# Side-chain substitutions in a minibinder against spermidine N(1)-acetyltransferase

A tryptophan on a strand near the N-terminus marks this site on spermidine N(1)-acetyltransferase from the Terrabacteria group. The starting 64-residue minibinder paired one of its own strands with that one, and reached the surrounding surface with a helix and a long loop. All structures and binding effects here were computed, and none has been tested experimentally.

Target: MTAESDATHWAIEFAGRFIGTARLHSIIPADRRARYAIGILDRDAIGLGLGTEVTLAILRHGFQTLNLHRIDLRVLAYNDRAIRCYLRCGFVEEGRERDAALVGGHWYDDVMMSILEHEWSPRTPR

Starting binder: EEEEEEEEEGPNGTQVIRTPRGIKLRAVKVDPNLPFDPREDGETEEQIELIKKVFLKALKKARQ

Predicted complex (target, then binder):
């Protein structure tokens, strides 16, 4: 087992349609941590709270099935909707990476967020 | 309902997580050579189309 491990990718299906993607990647079993990413790609599925529900399901999987201790993510600092979603899921803001993303020819900060297994609800496993 | 998230195996052994509102998270095998790290926003239309193409192909295989 290496410090750099595989990723798990999920296709998100809702109402018989593919609506987006999610993954746990940069999985480091020795440190019991992984990075989370999600993209809701179906325009009609945005704003329905589906991102929150997917995120909670993947947190449960990561903490209970993969035995992770820490799950983290990066999110564009101007993406208030996503940040609110992650806060609702129990993520905590840890910091900021300046000019970490180039979008439309402009540089933007990434906000870094994480959640630890003891902070996740329901209670920590086992 | 009482059902949180459930993990199960699909017909070909592919894991599926179901959520209370009927979302299915189907584990798929994708080429790890996506040319970018997808985010919830910031992707161009071209990037989104590539992501859809890759994942729809992988989803078809996972359903077999």
């Amino acid at each position: 087992m290496t410090a750099e491990s595989d990723a798990t990718h999920w296709a998100i299906e809702f109402a018989g349609r593919f609506i987006g993607t999610a993954r746990l990647h940069s999985i480091i079993p020795a440190d019991r941590r992984a990075r989370y990413a999600i993209g809701i790609l179906d325009r009609d599925a945005i704003g329905l709270g589906l991102g929150t529900e997917v995120t909670l399901a993947i947190l449960r999987h990561g903490f209970q099935t993969l035995n992770l201790h820490r799950i983290d993510l990066r999110v564009l600092a101007y993406n208030d909707r996503a940040i609110r979603c992650y806060l609702r899921c129990g993520f905590v803001e840890e910091g900021r990476e300046r000019d970490a993303a180039l979008v439309g020819g402009h540089w933007y900060d990434d906000v870094m967020m994480s959640i630890l297994e003891h902070e996740w609800s329901p209670r920590t496993p086992r | 309902e009482e059902e949180e998230e459930e993990e199960e195996e699909g017909p070909n052994g592919t894991q599926v997580i179901r959520t209370p509102r009927g979302i299915k998270l189907r584990a798929v095998k994708v080429d790890p050579n996506l040319p970018f790290d997808p985010r919830e926003d910031g992707e161009t239309e071209e990037q989104i189309e590539l992501i859809k193409k890759v994942f729809l192909k992988a989803l078809k295989k996972a359903r077999q």

Each step was compared with the current lead, initially this starting binder. All substitutions were on the binder.

## Step 1: R21H, K52L, L59R

With R21H, K52L and L59R, predicted affinity fell far below the current lead's. H21 kept hydrogen bonds to target E53 but lost the salt bridge and a bond to target L48's backbone. On the binder helix, L52 lost target L41, and R59 left the patch formed by target A11, E13 and F18. The pose also shifted, making blame hard to assign.

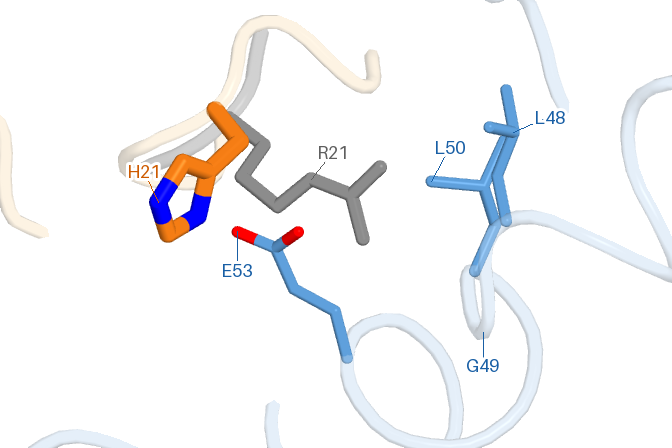
R21H, with the old side chain gray, the new one orange, and target L48, G49, L50 and E53 blue. Here and below, any dashes link polar atoms that lie close in one sampled model; only those that persist from model to model count as bonds in the text.

## Step 2: G22I, I23Y, L59H

When G22I, I23Y and L59H were introduced, predicted binding declined sharply. Binder I23, on the pairing strand, had nestled among target F14, L50, E53 and V54. Tyrosine may have been too large for that mostly hydrophobic pocket, but the variant could not be placed reliably, leaving no new contacts to interpret.

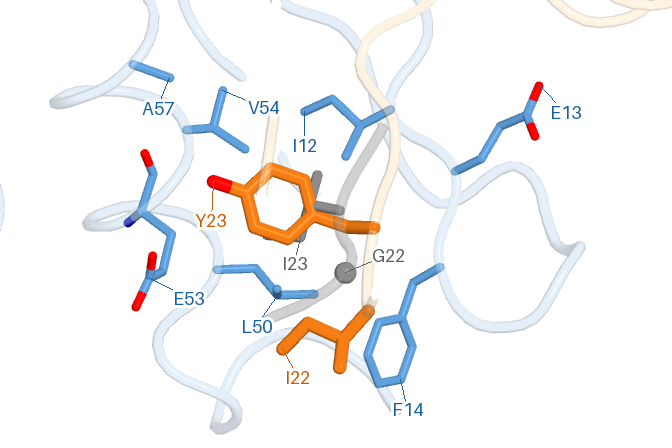
I23Y and G22I near target F14, L50, E53 and V54.

## Step 3: P38D, G42A

Introducing P38D and G42A gave tighter predicted binding. In the long loop, proline had only grazed target R23 and A37, whereas D38 formed salt bridges with target R35 and R74 and a hydrogen bond to target H25. A42 made little contact, so placing a carboxylate among arginines was the likelier cause. This variant became the current lead.

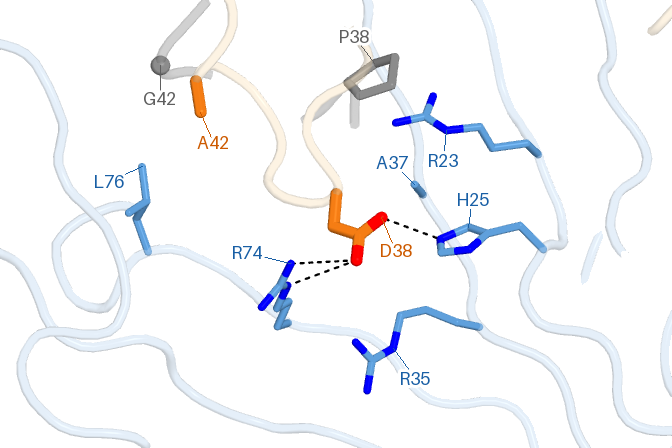
P38D and G42A near target H25, R35, R74 and L76, with the old binder laid onto the new pose.

## Step 4: G22N, R63H

With G22N and R63H, predicted affinity roughly matched the current lead's. Binder position 22 stayed at the fringe of the interface, while H63, near the helix end, traded a salt bridge with target E13 for a hydrogen bond. That charge pair therefore seemed dispensable. Neither substitution was kept.

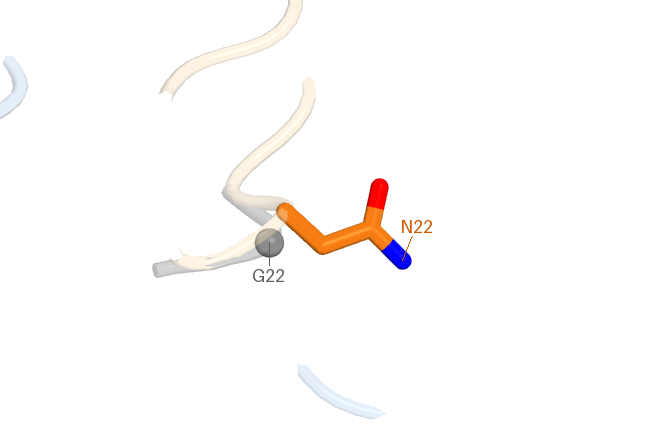
G22N, with no target residue close enough to draw.

## Step 5: D37E, K52I, L59H

When D37E, K52I and L59H went in, predicted binding declined. E37 preserved a backbone hydrogen bond to target R23, but I52 lost target L41. H59 hydrogen-bonded to target E13 while giving up target A11 and F18, probably a poor exchange for leucine's nonpolar contacts.

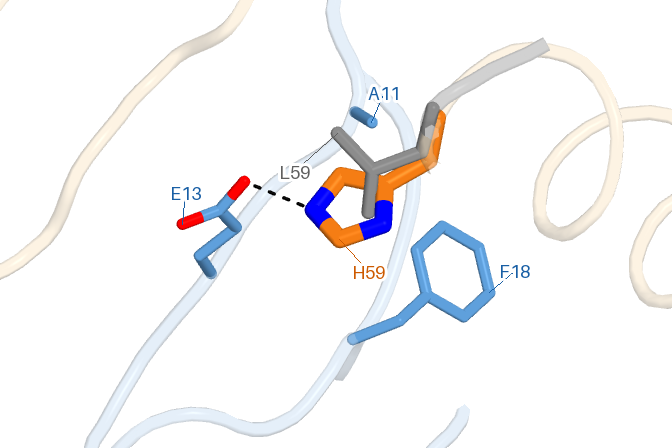
L59H beside target A11, E13 and F18.

## Step 6: E4D, E5R, F36L

Introducing E4D, E5R and F36L tightened predicted binding. Near the binder's N-terminus, D4 kept the salt bridge to target R60 and settled against target A57 and R60, as E5 had done, while R5 made no lasting contact. In the long loop, L36 kept target R23 but lost target H9 and T21. These contacts did not clearly explain the gain. All three substitutions joined the current lead.

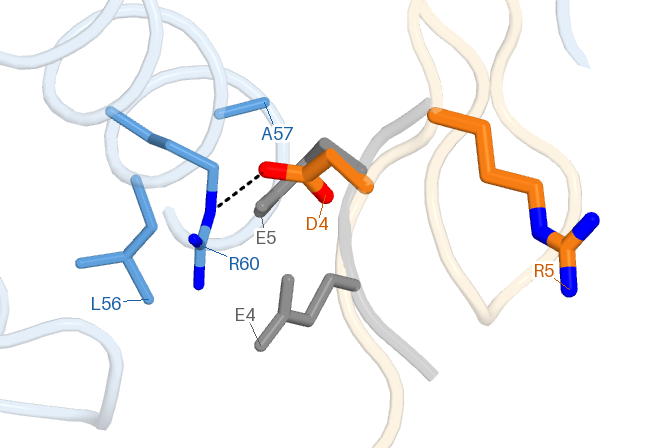
E4D and E5R near target L56, A57 and R60, with the old binder laid onto the new pose.

## Step 7: I23L, R39K, D41S

With I23L, R39K and D41S, predicted affinity decreased. L23 no longer reached target V54. In the long loop, K39 retained the salt bridge to target D110 but lost arginine's hydrogen bond to the backbone of target A100. S41 gave up a hydrogen bond to target N79 and a salt bridge to target R81. Any of these losses could have contributed.

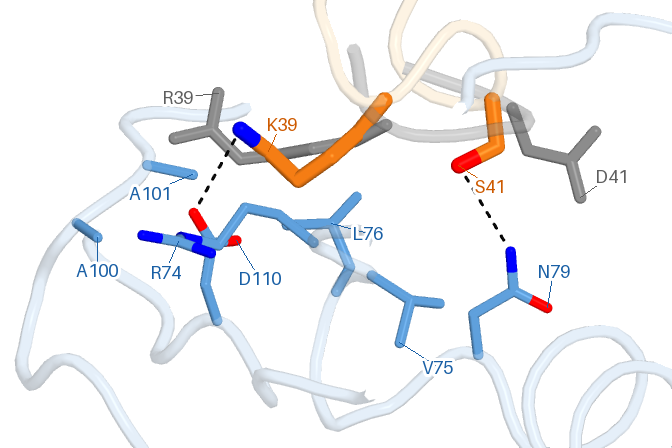
R39K and D41S near target R74, N79, A100 and D110.

## Step 8: D4E, E6V, R39H

When D4E, E6V and R39H were introduced, predicted binding weakened. E4 lost the salt bridge to target R60, and valine on the first strand could not replace E6's hydrogen bonds to target H61 and T65. H39, shorter than arginine and usually neutral, swapped the salt bridge with target D110 for a hydrogen bond and missed target A100.

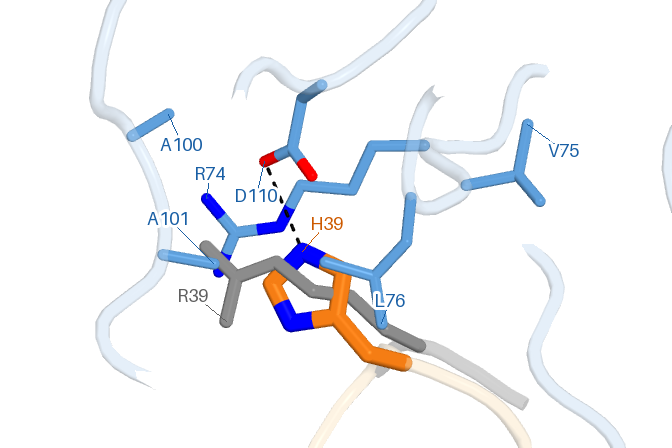
R39H near target R74, L76, A100 and D110.

## Step 9: D4Q, I17Y, T19R

Introducing D4Q, I17Y and T19R gave looser predicted binding. Q4 let go of target A57 and R60, and Y17, on the second strand, lost isoleucine's contacts with target W10 and H61. T19 had hydrogen-bonded to target E53, whereas R19 sat near target R60, where like charges probably repelled.

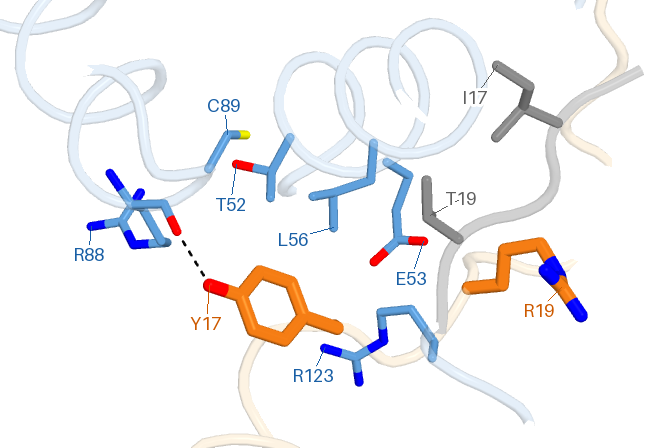
I17Y and T19R with target T52, E53 and L56, the old binder laid onto the new pose.

## Step 10: R21H, R26T, L59M

With R21H, R26T and L59M, predicted affinity stayed about level, and the current lead was retained. H21 and T26 lost salt bridges to target E53 and E13, respectively, but kept the hydrogen bonds made by their own backbones. Flexible, nonpolar M59 covered target A11, E13 and F18 as leucine had. This suggested that R21H alone was not the problem in step 1.

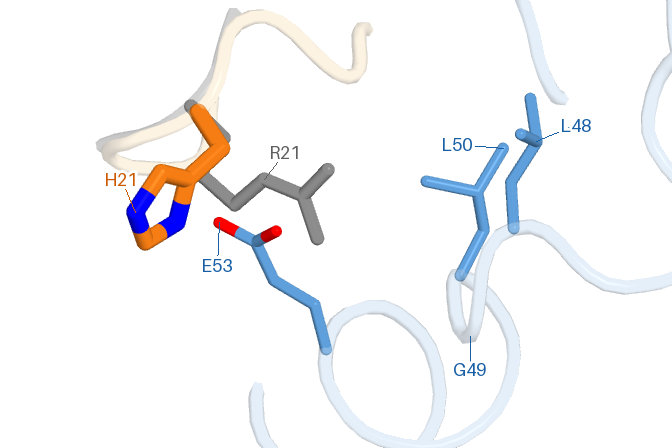
R21H beside target L48, G49, L50 and E53.

## Step 11: L36A, D37Y

When L36A and D37Y went in, predicted binding declined. A36 lost target R23, although Y37 gained contacts with target H9, T21 and R23. Further along the loop, binder D38 lost its salt bridge to target R35, and binder E40 lost contacts with target I38 and N79. The new aromatic contacts apparently did not compensate.

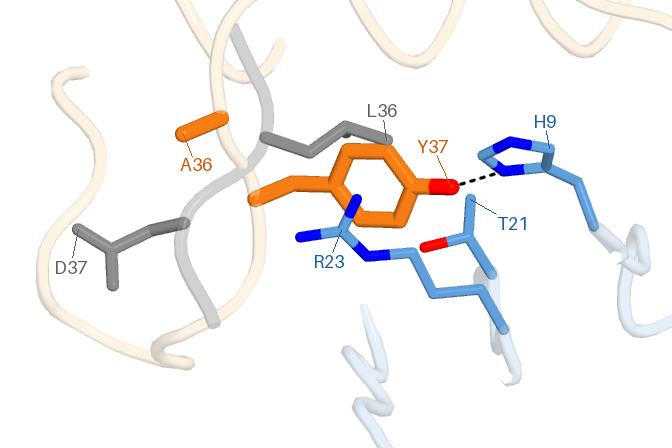
D37Y and L36A near target H9, T21 and R23.

## Step 12: T19D, V30S, D38Q

Introducing T19D, V30S and D38Q gave much looser predicted binding. D19 put a negative charge beside target E53, and S30 only brushed target H9, where valine had rested. Neutral Q38 lost the salt bridges to target R23, R35 and R74. The pose shifted, plausibly because charge matching suffered at two separate sites.

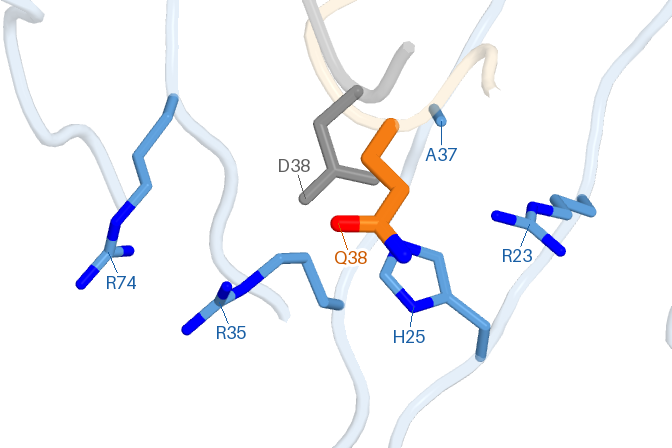
D38Q near target R23, H25, R35 and R74.

## Step 13: V30K, K52S

With V30K and K52S, predicted affinity dropped steeply. K30 still lay against target H9, but S52 scarcely reached target F18 and L41, suggesting that lysine's long hydrocarbon stem had been useful there. Binder D38 and E40 also lost contacts, so the cost may not have been purely local.

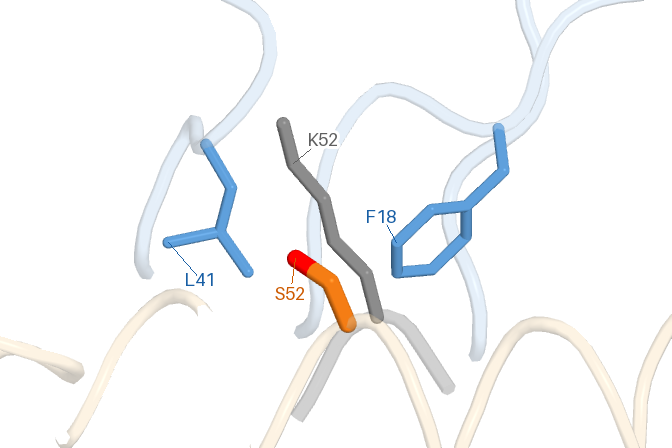
K52S beside target F18 and L41.

## Step 14: R26L, L36V, D38P

When R26L, L36V and D38P were introduced, predicted binding declined sharply. L26 kept the strand pairing but lost its salt bridge to target E13, a loss tolerated in step 10. V36 met target R23 through its backbone instead. Restoring P38 removed the bonds to target R23, H25, R35 and R74, and binder R39 lost contacts too, again pointing toward the aspartate.

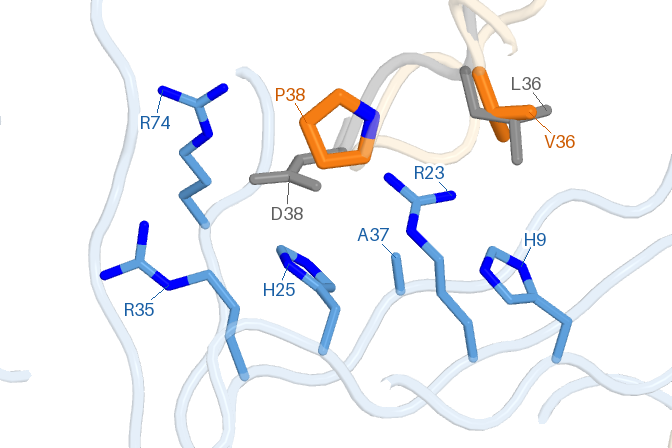
D38P and L36V near target R23, H25, R35 and R74.

## Step 15: E6A, K24R, L59K

Introducing E6A, K24R and L59K gave far weaker predicted binding. A6 lost the hydrogen bonds to target H61 and T65, while R24 preserved backbone pairing with target E13. K59 gained a salt bridge to that glutamate but abandoned target A11 and F18, which seemed to prefer a nonpolar partner.

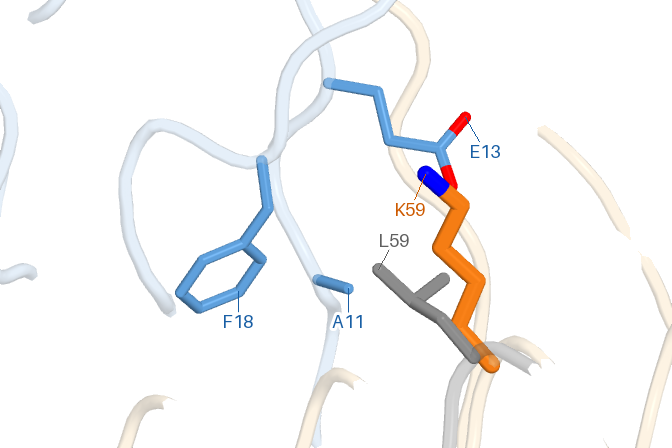
L59K beside target A11, E13 and F18.

## Step 16: E3Q, D37W, L59F

With E3Q, D37W and L59F, predicted affinity decreased greatly. Q3 lost a salt bridge to target R60, W37 offered only a backbone hydrogen bond to target R23, and F59 kept leucine's partners. Binder D38 and E40 lost salt bridges to target R23 and R81, respectively. Tryptophan may have disturbed the loop, though its effect was not isolated.

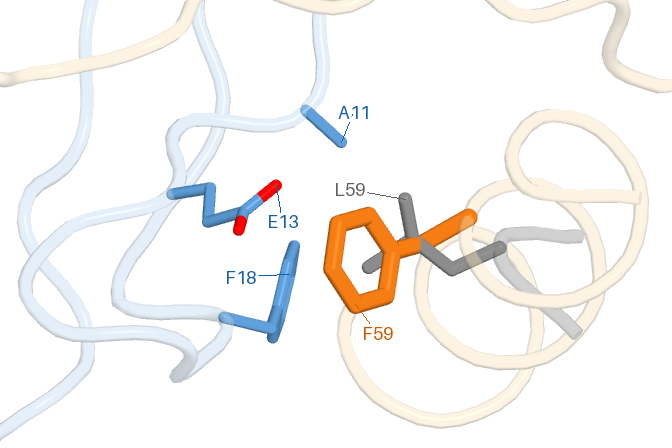
L59F beside target A11, E13 and F18.

## The resulting design

The best design by prediction came from step 6 and carried E4D, E5R, F36L, P38D and G42A.

Final binder: EEEDREEEEGPNGTQVIRTPRGIKLRAVKVDPNLPLDDREDAETEEQIELIKKVFLKALKKARQ

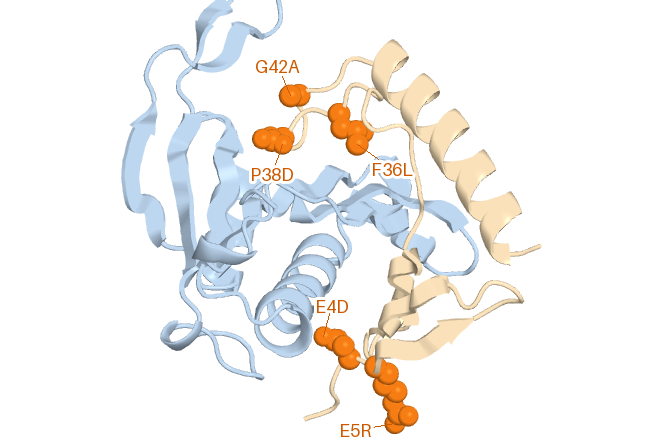
The final complex, with the target pale blue, the binder pale orange, and side chains changed from the start as orange spheres.

## What this target wants from a binder

The predictions favor a binder whose backbone at 24, 26 and 28 pairs with target E13, A11 and H9. Aliphatic side chains at binder 17, 23 and 25 cover the surface around target W10 and V54. On the binder helix, they favor leucine or methionine at 59 and a long side chain such as lysine at 52, both against target F18 alongside binder F55.

The clearest polar preference is aspartate at binder 38, facing target R23, R35 and R74. The models also favor arginine at 39 for target D110 and A100, and acids at 40 and 41 for target R81. Near the binder's N-terminus, acids at 3, 4 and 6 suit target R60, H61 and T65.

Weaker predicted binding accompanied removing the acid at binder 38, placing either charge at 19, adding aromatic bulk at 17, 23 or 37, and putting histidine or a basic residue at 59. Because every step combined substitutions, these position-by-position preferences remain inferences.